# Reshaping a nanobody against a biotin ligase

A tryptophan in a loop was the most distinctive residue of this site on the biotin/acetyl-CoA-carboxylase ligase from Sebaldella. The site also took in a strand and loop near the N-terminus, along with nearby helical residues. The structures and binding effects described here were all model predictions, and experiments might show something different.

Target sequence: MRIEHLELTDSTNEVLKRKRHKQEYDIVYADNQTASKGRRGNKWISDKGAALFSFLVKDNDYGEKTSLLVGYAVYKILDGILESDKLTFKWPNDIHYNGRKISGILIEKCEDFLIVGIGINVNNTDFGVYGETALSLKLITGKEYDVKNIIVKTVEETKQRLEKIAEEWEAVIDFLNEKHSLNNKLVENNQKEQYEVIKINYDGSLKVKKDGEKNYTDIYSDEIKGIKIKN

Starting nanobody: EVQLVESGGGQVETGGSLRLSCQASGSTDTIYISAWFRQRPGKEREFVATIMVEDRAITYGSSVKGRFTISRDNAKSTVYLQMNSLKPEDTAVYYCYALSDESQSWGQGTQVTVSS

Structure prediction before any mutation:
Amino acid sequence: MRIEHLELTDSTNEVLKRKRHKQEYDIVYADNQTASKGRRGNKWISDKGAALFSFLVKDNDYGEKTSLLVGYAVYKILDGILESDKLTFKWPNDIHYNGRKISGILIEKCEDFLIVGIGINVNNTDFGVYGETALSLKLITGKEYDVKNIIVKTVEETKQRLEKIAEEWEAVIDFLNEKHSLNNKLVENNQKEQYEVIKINYDGSLKVKKDGEKNYTDIYSDEIKGIKIKN
Amino acid sequence: EVQLVESGGGQVETGGSLRLSCQASGSTDTIYISAWFRQRPGKEREFVATIMVEDRAITYGSSVKGRFTISRDNAKSTVYLQMNSLKPEDTAVYYCYALSDESQSWGQGTQVTVSS
């Protein structure tokens, strides 16, 4: 595992894309990113104390499963620290604590690799405009944590889960469904389409019932933007 | 490899202006981010401004936005920080930063002191 630390970059995913020589499980992490490539767009998202990192996985045919497996790995690392039933998964790529986001995942394909980008709110406490919807380990527990150690443990956990995906996959999905904040909720996407969420399928898609329809349908993460619970 | 040398620091009264320069040498054609950081007395080093070399996208720290201007002369591999409306709180060592294909680089820093 080769590990590089940067004080500042545009995005840790972009750093890995630029590397001439890539090895599986190369890690880049940064203290600051000027252009965060989350599902929320290119807003300035600071700061020191967060785990802002990316690593390389060899390209594979798992599709949606890779993203969910990474989500499971992040959940397990955080659960080992927090040991709380307030920790939830939000399909397809978010981890929340008590309804507030603590981690997000962005996977991009580049050449023969997947670039797994992860943000975890560890020691950061100032979220600017996101102060009502985000949370960190430090705000939850009052303790500071070793960011590099969390990064390394998360990458190791992901590696172990990928190596055992054939044996463990159904158990992973069953676990994520138990922790899934959207199950049995009415949700709305950015286009104001409404769905009743039924479950996460074993292929990684989301089983839903569209408003006004009798039958279920399956949606994939690239087909839908901005899912949130409709109140 | 990239080496960075800052200049233009000094003492100035509140409300005054200074212009910092950072000259890059070495493998300068591989730089894709230039930035300024500062370290105020008793504080951790903090972000001030950044400029992307290719598309010129600029980001400022909230405490300096509207007062400081970053710019880069690509032909000279020189990045500038124009500091206007200076306050005593801007007193710090200012560091030049560059991110290149190979690594990140820091200058040695230049002192800026803003008197009341």

Numbering runs sequentially along each chain and follows no antibody scheme. At the start, the binder's Phe47 and Thr59 lay against the target's Trp44, and its Arg45 formed a salt bridge with target Glu7. CDR3 ran along target His5 to Thr9, while CDR1 reached Thr9, Asp10 and Arg18. Each mutant was made from the running best, initially this starting design.

## Y97E

Against the running best, Y97E lost heavily on predicted affinity. In CDR3, the binder's Tyr97 had rested against target Glu7 and Leu8 and hydrogen-bonded to the Leu8 backbone. The mutant could not be placed reliably on the target. Glutamate removed the aromatic surface and would have put a negative charge near Glu7, and either could have hurt.

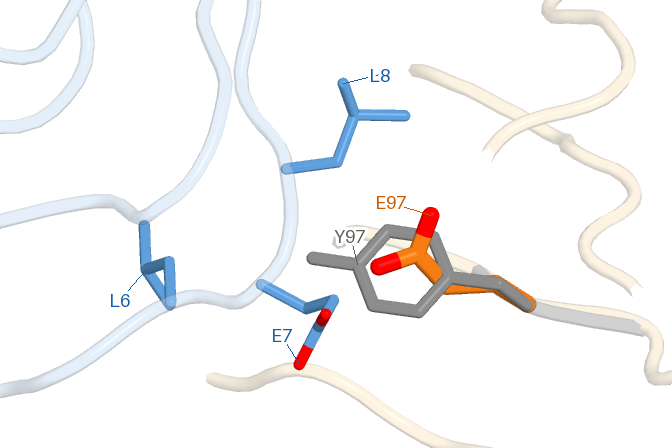
Y97E overlaid on the earlier pose near target Leu6, Glu7 and Leu8, with the old side chain gray, the new one orange and target residues blue. Each close-up shows one of several predicted models, with close polar atoms joined by dashes; only those that persist from model to model count as bonds in the text.

## Y32A, D101Y and E102R

Together, Y32A, D101Y and E102R made the predicted interaction much weaker. The binder's Tyr32, in CDR1, had leaned on target Arg18 and hydrogen-bonded to it, whereas Asp101 and Glu102 in CDR3 only grazed target Lys19 and Glu4, respectively. No dependable binding geometry emerged. Losing the ring was a plausible cause, although the changes could not be separated.

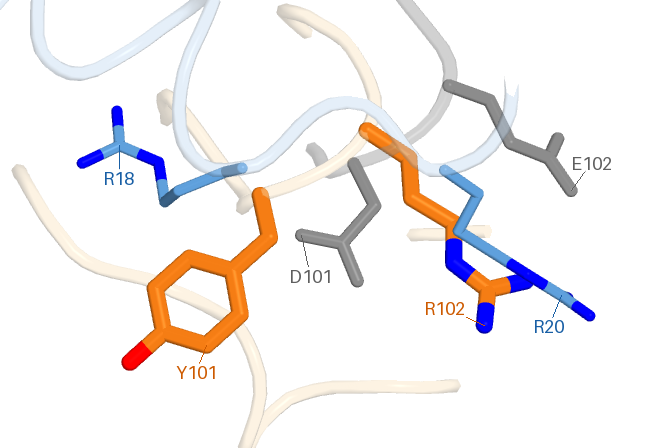
E102R and D101Y with target Arg18 and Arg20.

## L99V, D101T and Q104E

The mutant carrying L99V, D101T and Q104E, all in CDR3, was predicted to bind the target better and became the running best. Val99 kept leucine's contact with target Leu6 but let go of Thr9. Thr101 made a backbone hydrogen bond to target Lys19. Glu104, like the glutamine before it, touched target Leu6 and bonded to the Glu7 backbone, but the bond to His5 disappeared.

Elsewhere, the binder's Ser62 and Tyr97 gained hydrogen bonds to the backbones of target Trp44 and Glu7, respectively, and Glu102 formed a salt bridge with target Arg20. Tyr32 lost its hydrogen bond to Arg18. These scattered effects suggested that the binder had settled a little differently, with the credit belonging to the group.

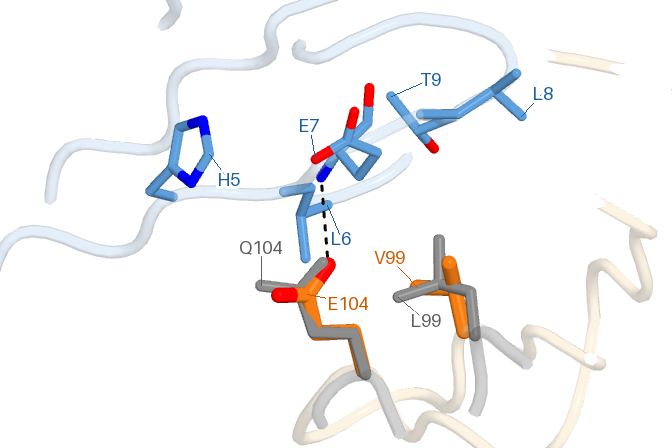
Q104E and L99V beside target His5 through Thr9.

## Y32T, Y97F and T101Q

With Y32T, Y97F and T101Q, the binder held the target far less firmly in the model, and its position was uncertain. Threonine removed the ring that had met target Arg18. Phenylalanine kept a ring at 97 but lacked the hydroxyl that could bond to the target backbone at Glu7 and Leu8. Gln101 lengthened the residue beside target Lys19. No single change could be blamed.

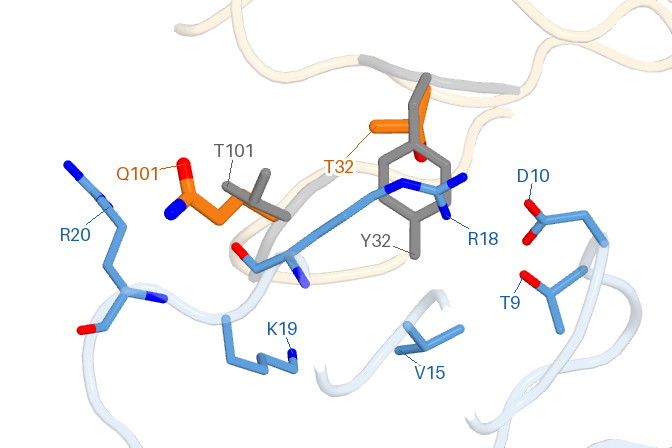
Y32T and T101Q overlaid on the earlier pose, with target Thr9, Asp10, Val15 and Arg18 through Arg20.

## Y97A, T101V and E102Q

Against the running best, the Y97A, T101V and E102Q mutant fell far behind on predicted affinity, with no trustworthy placement. Ala97 stripped away the ring beside target Glu7 and Leu8, Val101 removed a hydroxyl near Lys19, and Gln102 neutralized the partner of Arg20. The result fitted a need for Tyr97 without isolating it.

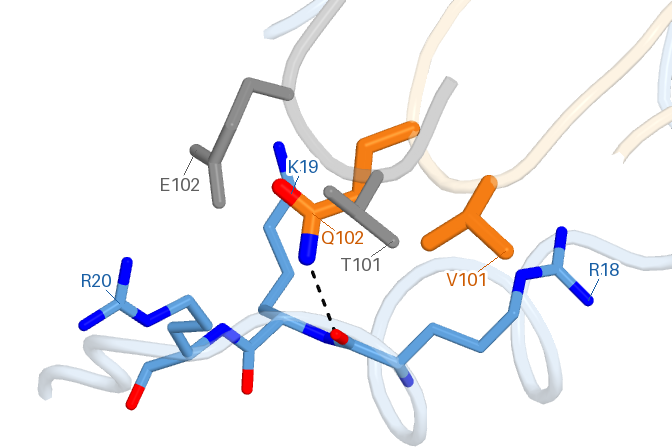
E102Q and T101V near target Arg18, Lys19 and Arg20.

## T101Y

T101Y made the predicted interaction neither stronger nor weaker, so Thr101 stayed. Tyrosine preserved the backbone hydrogen bond to target Lys19 and added contact with Arg18 and Arg20. Aromatic rings often sit well against arginine, but here the extra contact brought no evident benefit.

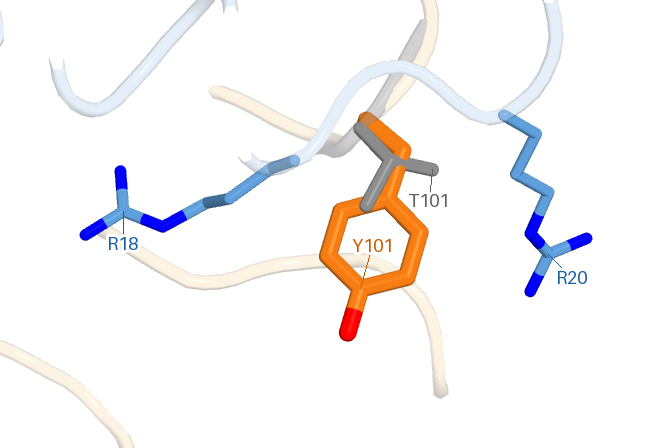
T101Y alongside target Arg18 and Arg20.

## V99L

The V99L mutant was predicted to bind the target worse. Restoring leucine kept the contact with target Leu6 and recovered that with Thr9. The binder's Tyr32 bonded to Arg18 again and its Thr50 touched Thr34, but Tyr97 lost its bond to the Glu7 backbone and Thr101 its bond to Lys19. This reversal isolated a benefit of valine, whose smaller size perhaps let CDR3 sit where those bonds could form.

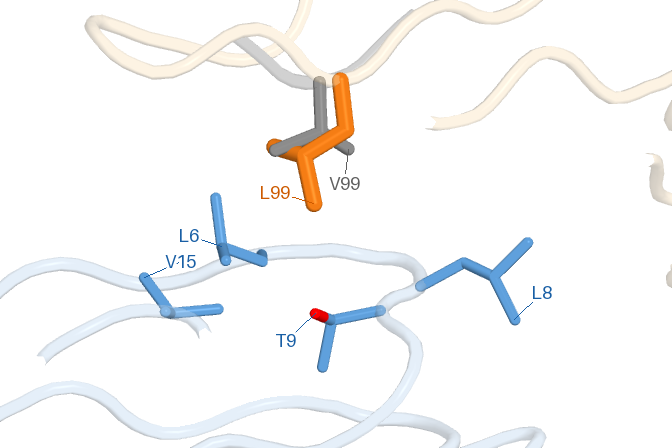
V99L among target Leu6, Leu8, Thr9 and Val15.

## Y32V, T59A and T101P

With Y32V, T59A and T101P, the binder's modelled hold on the target was much less firm. Val32 still touched target Arg18, Ala59 in CDR2 still met Trp44, and Pro101 retained the backbone bond to Lys19. However, the bond from binder Ser62 to Trp44 and the salt bridge from Glu102 to Arg20 vanished. Smaller side chains may have fitted less snugly, or proline may have constrained the loop.

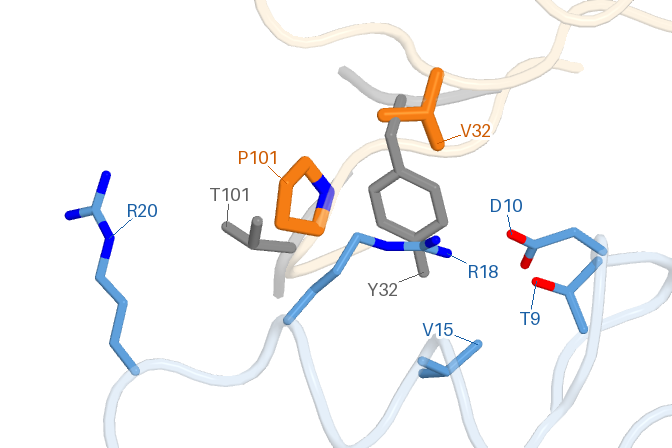
T101P and Y32V with target Thr9, Asp10, Val15, Arg18 and Arg20.

## Y32L

Y32L lost by a wide margin on predicted affinity. Tyrosine had lain against target Arg18, and with leucine the model found no convincing arrangement. Because this change came alone, it suggested that hydrophobic bulk was insufficient here, and that a flat ring better suited arginine's planar, charged tip.

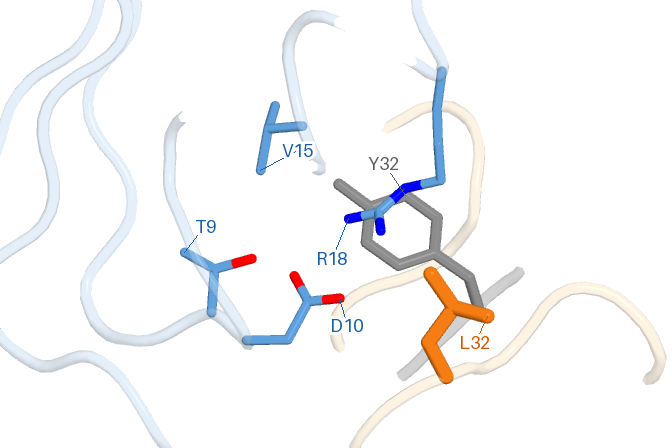
Y32L near target Thr9, Asp10, Val15 and Arg18.

## E104F

E104F made the computed interaction much weaker. Phenylalanine still touched target Leu6, but glutamate's hydrogen bond to the Glu7 backbone was gone. Both glutamine and glutamate had made that bond, so the position seemed to need a polar tip more than added hydrophobic surface.

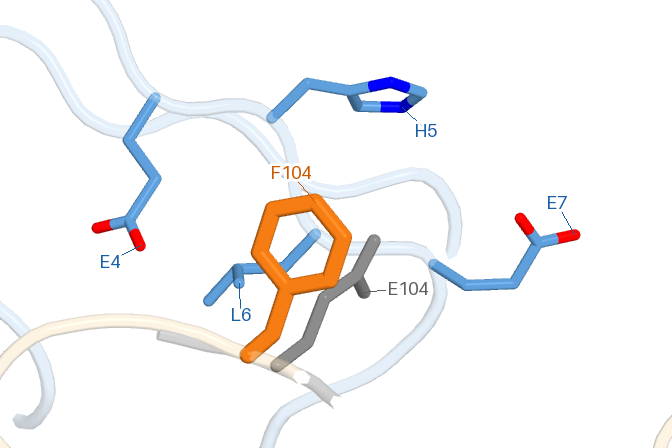
E104F beside target Glu4 through Glu7.

## T30S

The T30S mutant was predicted to bind about as well and was not kept. Neither side chain at this CDR1 position made lasting contact with the target. The salt bridge between binder Glu102 and target Arg20 disappeared without apparent cost, hinting that it contributed little.

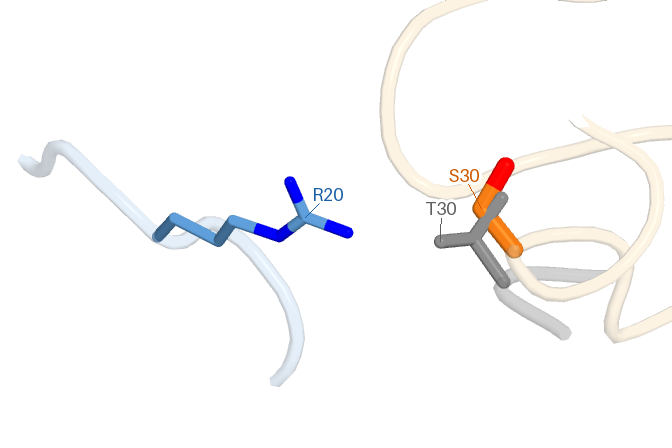
T30S shown with target Arg20.

## I33N, T59V and Y97E

With I33N, T59V and Y97E, the binder was expected to hold the target far less firmly, and its placement was unresolved. Asn33 put a polar group where CDR1's isoleucine had met target Thr9 and Asp10, and Val59 removed a hydroxyl beside Trp44. Glu97 again replaced the ring at target Glu7 and Leu8. Since Y97E alone had been very damaging earlier, little could be inferred about its companions.

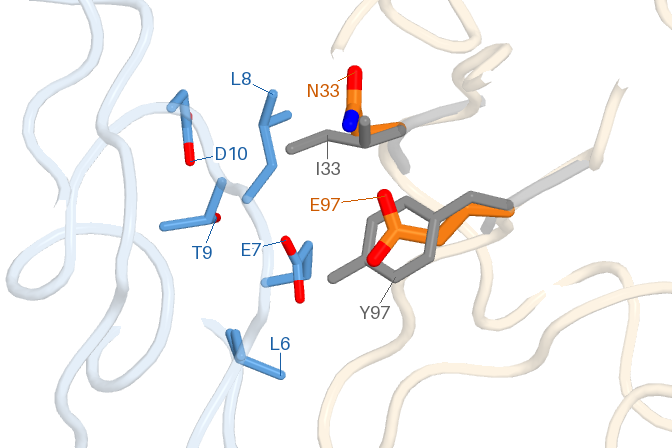
Y97E and I33N overlaid on the earlier pose, beside target Leu6 through Asp10.

## S103R

Against the running best, S103R tied on predicted affinity and was left behind. Like serine, arginine at this CDR3 position only brushed target Glu4 and Lys19, forming no salt bridge with the glutamate. The neighboring Glu102 gained a backbone bond to Lys19, to no clear advantage.

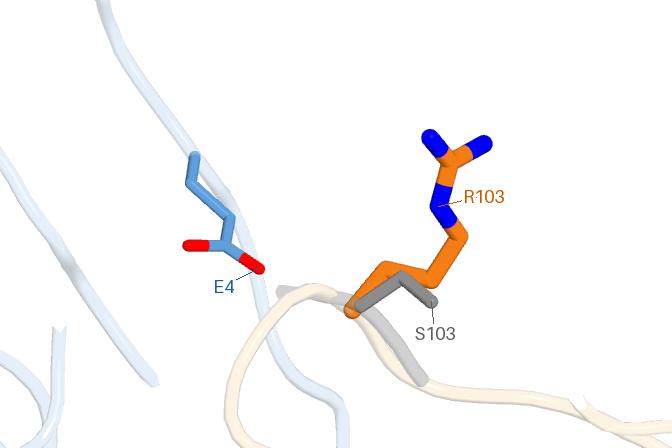
S103R near target Glu4.

## S103G

S103G made the predicted interaction stronger and was carried forward. Glycine skimmed target Leu6 as well as Glu4 and Lys19, while the Glu102 salt bridge to target Arg20 was lost. These contacts did not explain the gain. Glycine's backbone freedom may have eased the CDR3 turn in a way that neither serine nor arginine could.

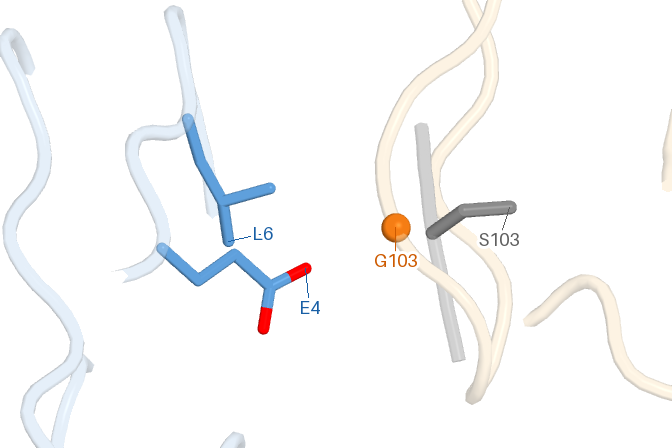
S103G near target Glu4 and Leu6.

## I33L

The I33L mutant was predicted to bind the target better and became the running best. Isoleucine had touched target Thr9, and leucine kept that contact while also reaching Leu8. Moving the side chain's branch outward probably improved the fit against this hydrophobic residue.

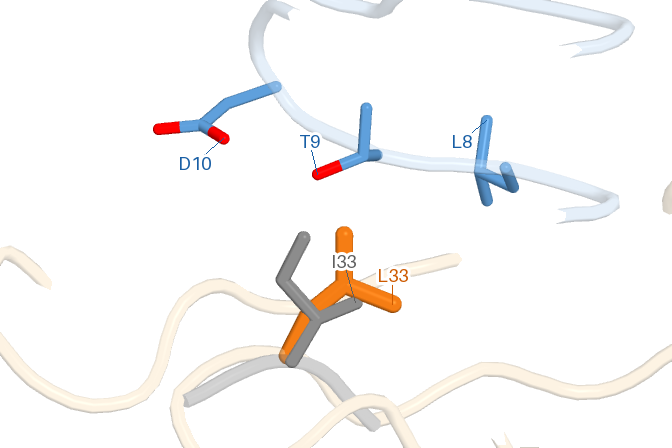
I33L beside target Leu8, Thr9 and Asp10.

## The overall best design

The best design carried I33L, L99V, D101T, S103G and Q104E. Its predicted binding was far better than the starting nanobody's, and its interface was modelled with confidence.

Final sequence: EVQLVESGGGQVETGGSLRLSCQASGSTDTIYLSAWFRQRPGKEREFVATIMVEDRAITYGSSVKGRFTISRDNAKSTVYLQMNSLKPEDTAVYYCYAVSTEGESWGQGTQVTVSS

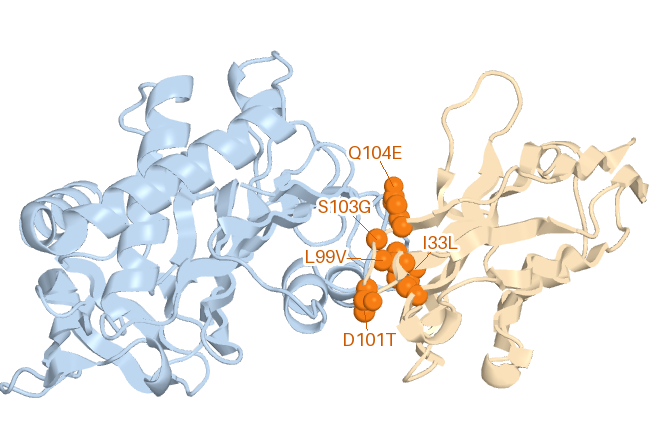
The final complex, with the target pale blue, the binder pale orange and side chains that differ from the start as orange spheres.

## What this target wanted

The predictions favored a close fit along target Leu6 to Thr9, combining hydrophobic contact with hydrogen bonds to the backbone. On the binder, that meant tyrosine at 97, compact valine at 99, leucine at 33 and a hydrogen-bonding side chain such as glutamate at 104. They also favored Tyr32 against target Arg18 and glycine at 103. Position 101 accepted threonine or tyrosine, both bonding to Lys19 through the backbone.

Binder Phe37, Arg45 and Trp106 surrounded target Glu7, while Phe47, Thr59 and Ser62 engaged Trp44, though none was tested alone. The predictions argued against replacing either Tyr32 or Tyr97, enlarging Val99 to leucine or putting phenylalanine at 104, and they offered little reward for pursuing extra contact with target Arg20.